A Minibinder on a Bacterial Phosphatase: Study Questions

An arginine gives this site its character: in this enzyme family, a conserved arginine in the active-site loop helps hold the substrate's phosphate. The target is a dual specificity protein phosphatase from Prosthecobacter sp., and the binder is a minibinder of 65 residues. Every structure and every outcome below is computed; nothing was measured.

Target sequence: MTFITDTIAIGNCHDAEDLAVQEQAGIRSILCLNGLLSRFTAADCGVEALTSYHFRDGSGNDPRLFERAVSLVGKYSQQHPKLLVHCHAGKSRSVMVVASHLVRQHGWDLPQALEFIRARRPEIMAPQLLLAVWDVNNEGKIA
Starting binder: NPSLYSDEELEQFMRELEEMIDYLVEKAKNGELSARGALRLMVYIEERPDVRAAKREHEARRAAQ

Predicted complex (target, then binder):
């Protein structure tokens, strides 16, 4: 589990199940992107806010669902800090959603946001590969 | 709802569900599974039949074409 900002962490599916580490880190909200938390409430997960979406790894995601996920990064990191954004590996789906949030928050382009995340979480999918397999433009929007 | 997934989404979800079940079972064997972790494991095991039914439904639709 890696904090990208003071309030936003990226993790894998094991980080999503490691409740002691989440408590020690002060996780108060979860955005799940692999769909595995869809049958649980926030209380079941020991957090104040929880949303679970199922995203494809790469292209073909619903643009409106992606937009909602990016908006939830801003909302949860502000209203329920600290936020865990996770997928299966914590290398692609969670990275792209957090990167798109950072684009909007800081006015960066998408390559800049991806390198910011890579500097903190070097295990992510290479930014050039993320840009090639995802349909997200430099403004952090699915085209 | 797994029945609404495309074939590719369903296959990815099935792999990730089974990997999570295996992970939580290993934690249980090691005495490391919390009460909340056990709840998740039970729910994931219960979800298997729904996912398998969705996969069979997709296969049946393809076979009928």

The arginine is target Arg93. In the starting model, binder Glu16 on helix 1 forms a salt bridge with it. Helix 1 also runs past target His54 and Arg56, while helix 2 lies over target Glu17, Leu36 and Phe40. Each round changes the running best, and a variant replaces it only if it is predicted to bind better.

Problem: Round 1 combines Tyr5Phe (N-terminal loop), Glu8Met (helix 1), and Leu39Ile and Arg40Gln (helix 2). Where does the variant land relative to the running best?

Solution: Far below it, by prediction, so the starting design stays. Tyr5 loses its packing on target His54, and Glu8 its salt bridge with target Arg56. Gln40 keeps contact with target Glu17 but not Arg40's salt bridge, while Ile39 gains contacts with target Leu36, Leu37 and Phe40. The binder also shifts its pose. Losing the negative charge opposite Arg56 may contribute, but the four substitutions can't be separated.

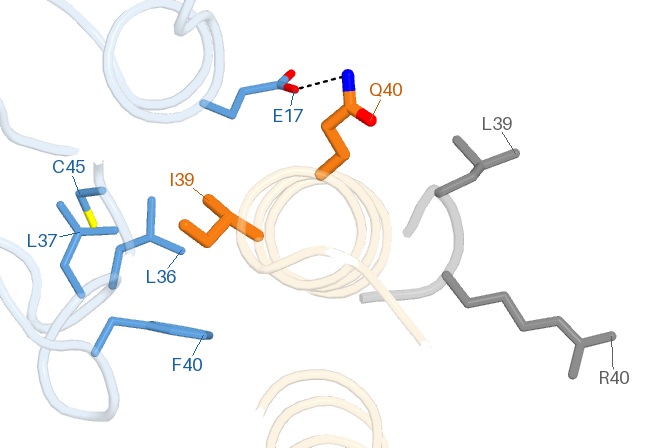
Arg40Gln and Leu39Ile near target Glu17, Leu36, Leu37, Phe40 and Cys45, with the old binder laid onto the new pose; old side chains are gray, new ones orange and target residues blue. Each close-up shows one of several predicted models, with close polar atoms joined by dashes; a bond that most other predictions lack is treated as absent in the text.

Problem: Round 2 makes one substitution, Arg36Tyr, on helix 2. Sort it into one of three bins: stronger binder, weaker binder, or no change.

Solution: Stronger binder, according to the model, and it becomes the running best. Arg36 packs on target Leu19 and hydrogen-bonds to the backbone of target Asp44. Tyr36 gives up that hydrogen bond but packs on target Glu17, Leu19, Asp44 and Cys45. The likely gain is the broader contact an aromatic ring makes here.

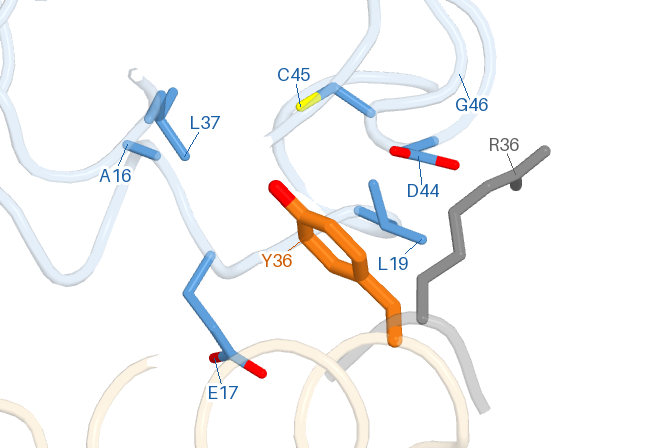
Arg36Tyr beside target Glu17, Leu19, Asp44 and Cys45.

Problem: Round 3 tries Glu9Asp, on helix 1. What verdict would you give it for binding the target?

Solution: Neutral; predicted binding is flat, and the running best stays. Glu9 both packs on target Arg56 and forms a salt bridge with it. The shorter Asp9 keeps the salt bridge and loses the packing. Retaining the negative charge probably matters more here than the lost reach.

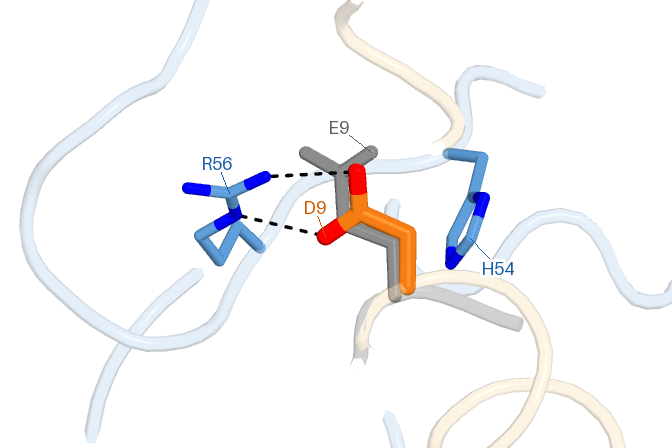
Glu9Asp beside target His54 and Arg56.

Problem: Round 4 pairs Glu9Lys with Glu16Met, both on helix 1. Is this a neutral change as far as binding goes?

Solution: No, it's predicted to be strongly detrimental, and the running best stays. Glu9 and Glu16 hold salt bridges with target Arg56 and Arg93; neither Lys9 nor Met16 keeps a steady contact, and the pose changes. Removing negative charge opposite two arginines is a plausible cause, though the pair doesn't show which loss weighs more.

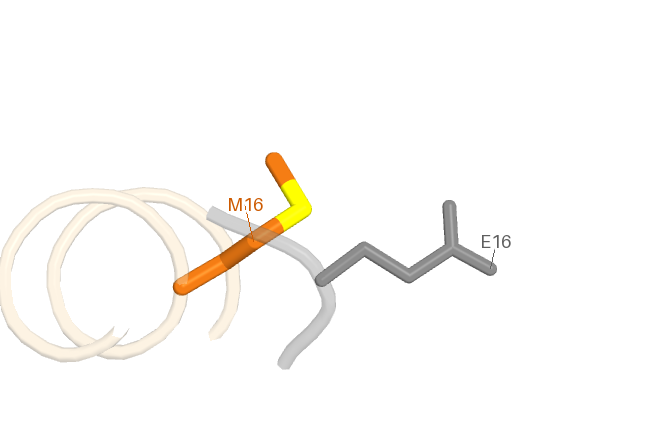
Glu16Met, with the old binder laid onto the new pose and no target residue close enough to be drawn.

Problem: Round 5 combines Tyr5Met (loop), Gln12Glu (helix 1), and Tyr36Arg and Arg62Glu (helix 2). Do these improve binding, or are they a liability?

Solution: They're a liability, and a large one by prediction; the running best stays. The model finds no placement it can trust, so there are no new contacts to read. Before the change, Tyr36 packs on target Glu17, Leu19, Asp44 and Cys45, Tyr5 packs on target His54, and Arg62 touches nothing steadily. Giving up the aromatic ring at 36 may contribute, but the blame can't be assigned.

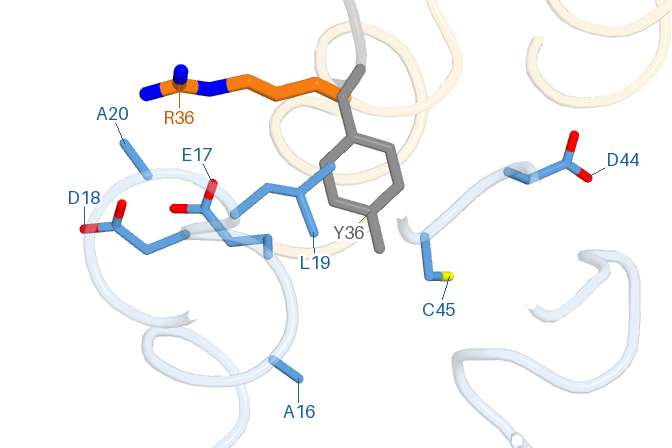
Tyr36Arg near target Glu17, Leu19, Asp44 and Cys45.

Problem: Round 6 makes Glu47Asp, on helix 2. Where does the variant land relative to the running best?

Solution: About on par, the model says, so the running best stays. Glu47 packs on target Arg39 and forms a salt bridge with it; Asp47 keeps only the salt bridge. As the charge is unchanged, a flat result is unsurprising.

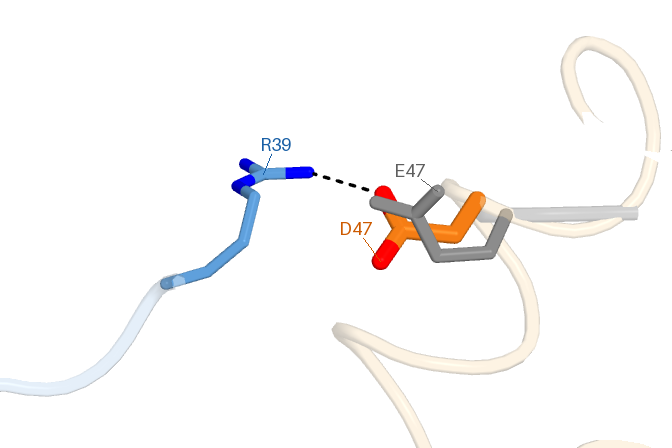
Glu47Asp beside target Arg39.

Problem: Round 7 joins Glu9Ile on helix 1 with Glu47Tyr on helix 2. Stronger binder, weaker binder, or no change?

Solution: Stronger binder, by prediction, and the new running best. Ile9 swaps a salt bridge with target Arg56 for packing on target His54 and Arg56. Tyr47 loses its salt bridge with target Arg39 but still packs there, and hydrogen-bonds to target Ser38 and His54. Apolar packing and new polar contacts may both help; the pair doesn't divide the credit.

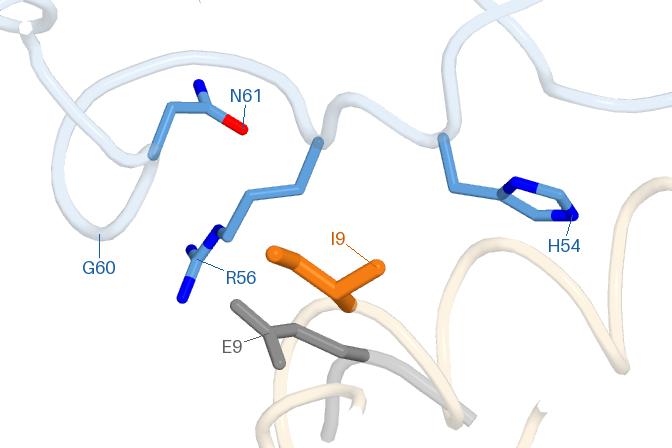
Glu9Ile near target His54, Arg56, Gly60 and Asn61.

Problem: Round 8 combines Ile9Glu, Glu16Tyr and Tyr23Thr on helix 1 with Leu39Phe on helix 2. What verdict would you give it?

Solution: Unfavourable; predicted binding drops sharply, and the running best stays. No reliable pose emerges. What was at stake is Ile9 on target His54 and Arg56, Glu16 paired with target Arg93, Tyr23 on target His14 and Leu39 on target Phe40. The loss of Glu16's charge is a reasonable suspect, but not an isolated one.

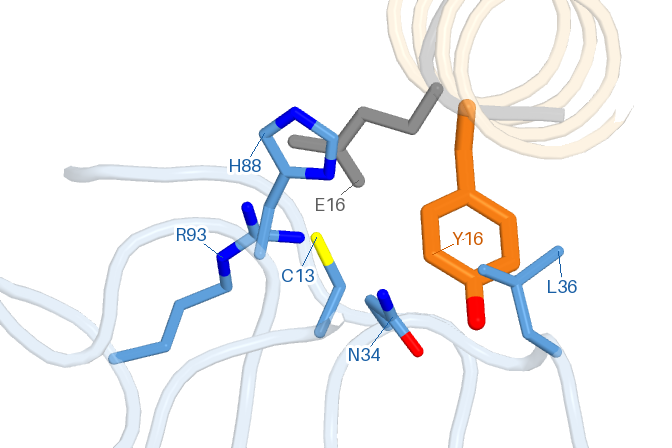
Glu16Tyr near target Leu36, His88 and Arg93, with the variant laid onto the earlier design's pose.

Problem: Round 9 pairs Tyr23Ser on helix 1 with Tyr47Gln on helix 2. Is this a neutral change as far as binding goes?

Solution: Yes, roughly neutral in the prediction; the running best stays. Ser23 hardly reaches target His14, where Tyr23 packs. Gln47 still packs on target Arg39 but lacks Tyr47's hydrogen bonds to target Ser38 and His54. Those contacts may add little here, at least when lost together.

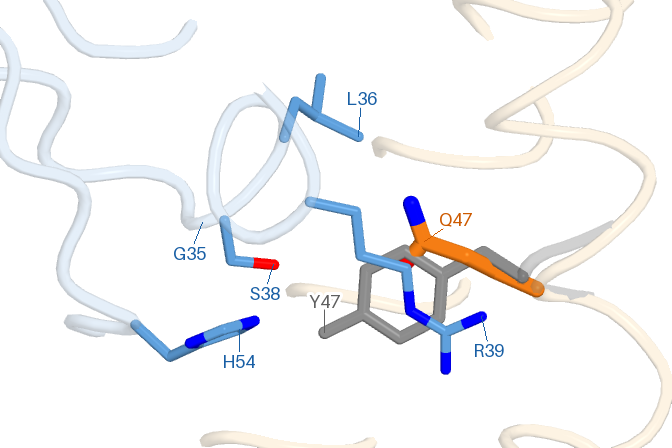
Tyr47Gln near target Ser38, Arg39 and His54.

Problem: Round 10 combines Glu8Ser and Tyr23His on helix 1 with Tyr36Arg and Arg40Tyr on helix 2. Do these improve binding, or are they a liability?

Solution: A liability, with a large predicted loss; the running best stays. Many contacts survive: Ser8 hydrogen-bonds to target Arg56, His23 reaches target His14 and Glu17, and Tyr40 packs on target Glu17, Leu37 and Phe40. Arg36 hydrogen-bonds to the backbone of target Asp44 and Cys45 but no longer packs on target Glu17 and Leu19. That lost packing may count, yet the contacts don't fully explain so large a drop.

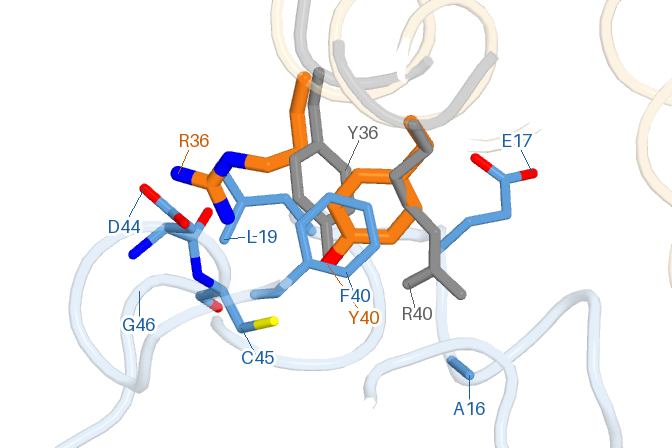
Arg40Tyr and Tyr36Arg near target Glu17, Leu19, Phe40, Asp44 and Cys45.

Problem: Round 11 combines Phe13Val and Tyr23Glu on helix 1 with Arg40Phe and Tyr44Leu on helix 2. Where does the variant land relative to the running best?

Solution: Far below it, by prediction; the running best stays. Phe13 packs on target Asn34, Gly35, Leu36 and His54, but Val13 only on His54. Glu23 still contacts target His14. Phe40 spreads over target Ala16, Glu17, Leu36, Leu37 and Phe40, while Leu44 keeps Leu36 and loses target Phe40. The smaller side chain at 13 may leave a gap, though the four changes came together.

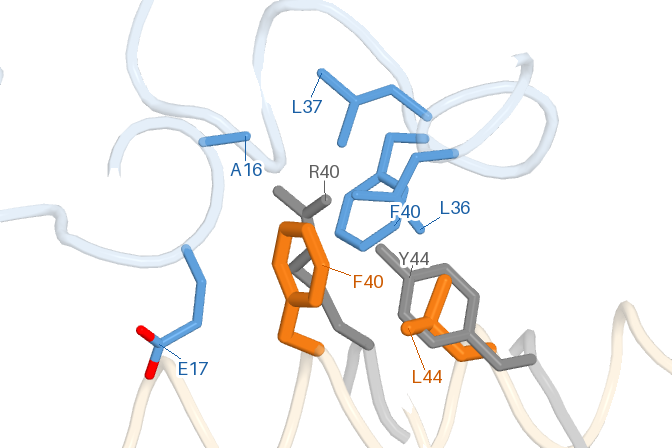
Arg40Phe and Tyr44Leu near target Glu17, Leu36, Leu37 and Phe40.

Problem: Round 12 makes Asn1Ser and Pro2Leu in the N-terminal loop, with Arg40Phe and Tyr44Leu on helix 2. Stronger binder, weaker binder, or no change?

Solution: Stronger binder, the model predicts, and the new running best. Leu2 now packs on target His54, while position 1 touches nothing steadily before or after. Phe40 and Leu44 make the same contacts as in round 11, so that pair doesn't by itself doom a design. Added apolar contact is the likely theme, with the credit shared.

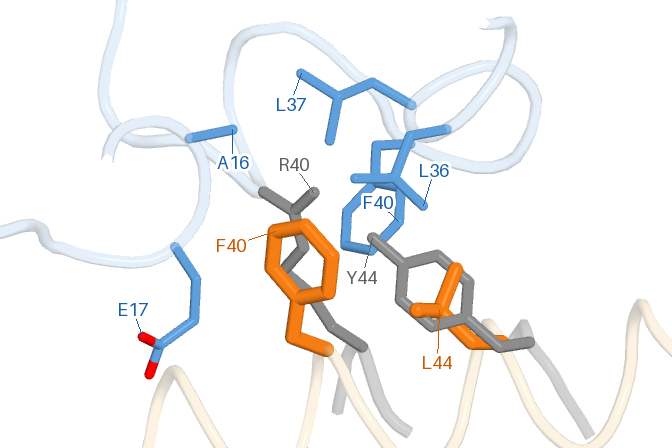
Arg40Phe and Tyr44Leu near target Ala16, Glu17, Leu36, Leu37 and Phe40, now in the round 12 variant.

Problem: Round 13 combines Glu16Gln, Leu24Phe and Lys27Glu on helix 1 with Leu44Phe on helix 2. What verdict would you give it?

Solution: Unfavourable; binding is predicted to fall a long way, and the running best stays. The pose can't be trusted. Beforehand, Glu16 pairs with target Arg93, Lys27 pairs with target Glu17, Leu24 packs on Glu17 and Leu44 on target Leu36. Two charge pairings are disrupted on paper, one neutralised and one reversed, which may explain much of the fall.

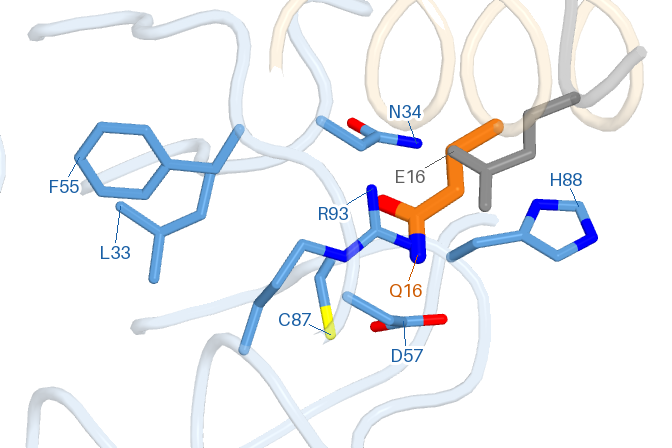
Glu16Gln near target Asn34, Asp57, His88 and Arg93, with the variant laid onto the earlier design's pose.

Problem: Round 14 makes Tyr5Leu, in the N-terminal loop. Is it a neutral change as far as binding goes?

Solution: Yes, about neutral by prediction; the running best stays. Both Tyr5 and Leu5 pack on target His54, so an apolar side chain seems to serve as well as an aromatic one. Small gains and losses elsewhere appear to balance.

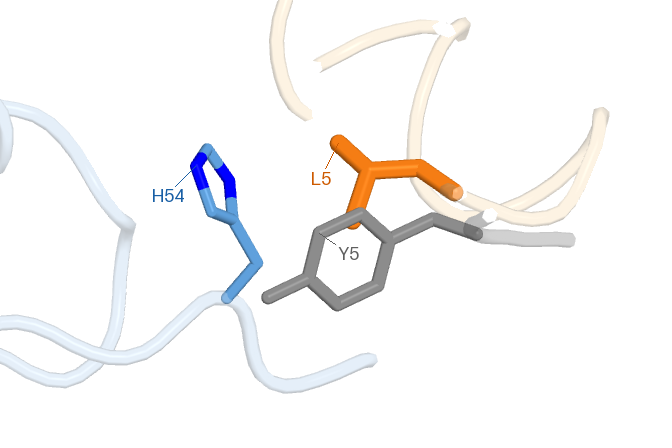
Tyr5Leu beside target His54.

Problem: Round 15 makes Glu16Thr alone, on helix 1. Does it improve binding, or is it a liability?

Solution: It's a liability, with a large predicted loss; the running best stays. Glu16 packs on target His88 and forms a salt bridge with target Arg93, despite sitting near the like-charged target Asp57. Thr16 makes only slight contact with target Asn34, Leu36 and His88. With nothing else changed, losing the negative charge opposite Arg93 is the likeliest reason.

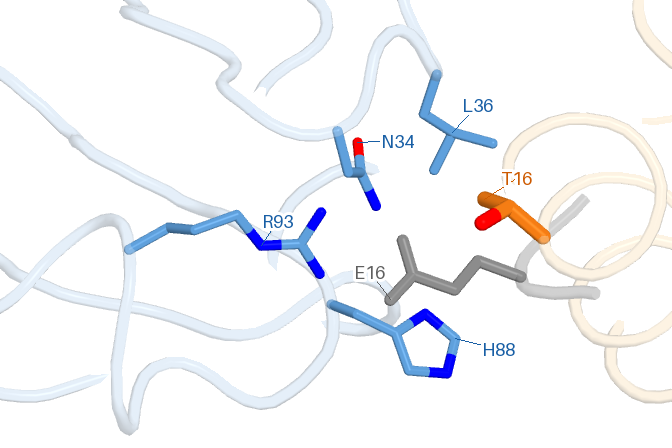
Glu16Thr near target Asn34, Leu36, His88 and Arg93.

Problem: Round 16 pairs Glu32Thr, in the loop between the helices, with Glu46Ala on helix 2. Where does the variant land relative to the running best?

Solution: Roughly on par, by prediction, so the running best stays. Position 32 has no steady target contact before or after, and Glu46 only grazes target Arg39. Changing side chains that do so little at the interface would be expected to matter little.

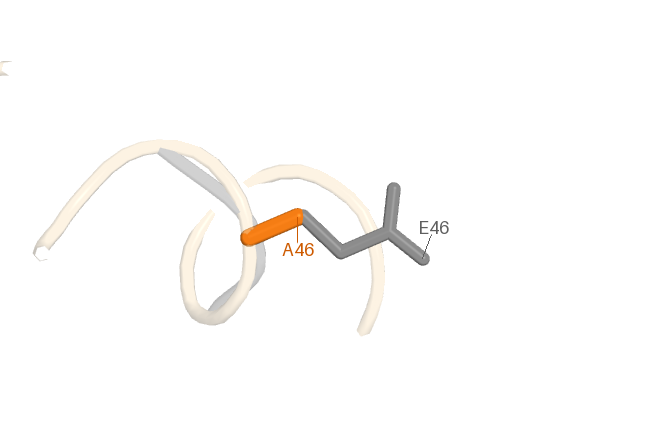
Glu46Ala, with no target residue close enough to be drawn.

The overall best is the round 12 variant, predicted to bind far better than the starting design.

Final binder: SLSLYSDEILEQFMRELEEMIDYLVEKAKNGELSAYGALFLMVLIEYRPDVRAAKREHEARRAAQ

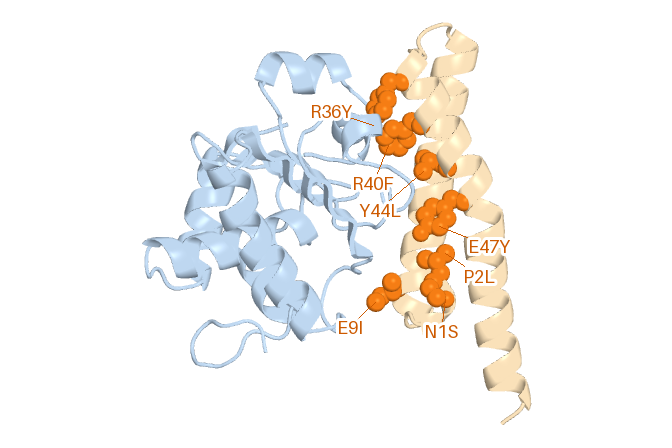
The whole final complex, with the target pale blue, the binder pale orange and the side chains that differ from the start shown as orange spheres.

What does this target want from a binder? The predictions most clearly favor glutamate at position 16, facing target Arg93 and His88: every replacement tried fell far behind, including threonine on its own. At 36 they favor tyrosine over arginine, lying against target Glu17, Leu19 and Cys45. Phenylalanine at 40 and leucine at 44, over target Leu36 and its neighbours, belong to the best design, but their separate shares are unknown.

Near target His54 and Arg56, position 9 accepts a negative or an apolar side chain, while lysine appeared only in a failing pair. Position 5 works with tyrosine or leucine. Position 47, beside target Arg39, tolerates acidic residues, tyrosine and, in one pair, glutamine. Keeping phenylalanine at 13, glutamate at 8 and lysine at 27 is prudent, though their replacements were tested only in groups. Above all, avoid removing the negative charge that faces Arg93.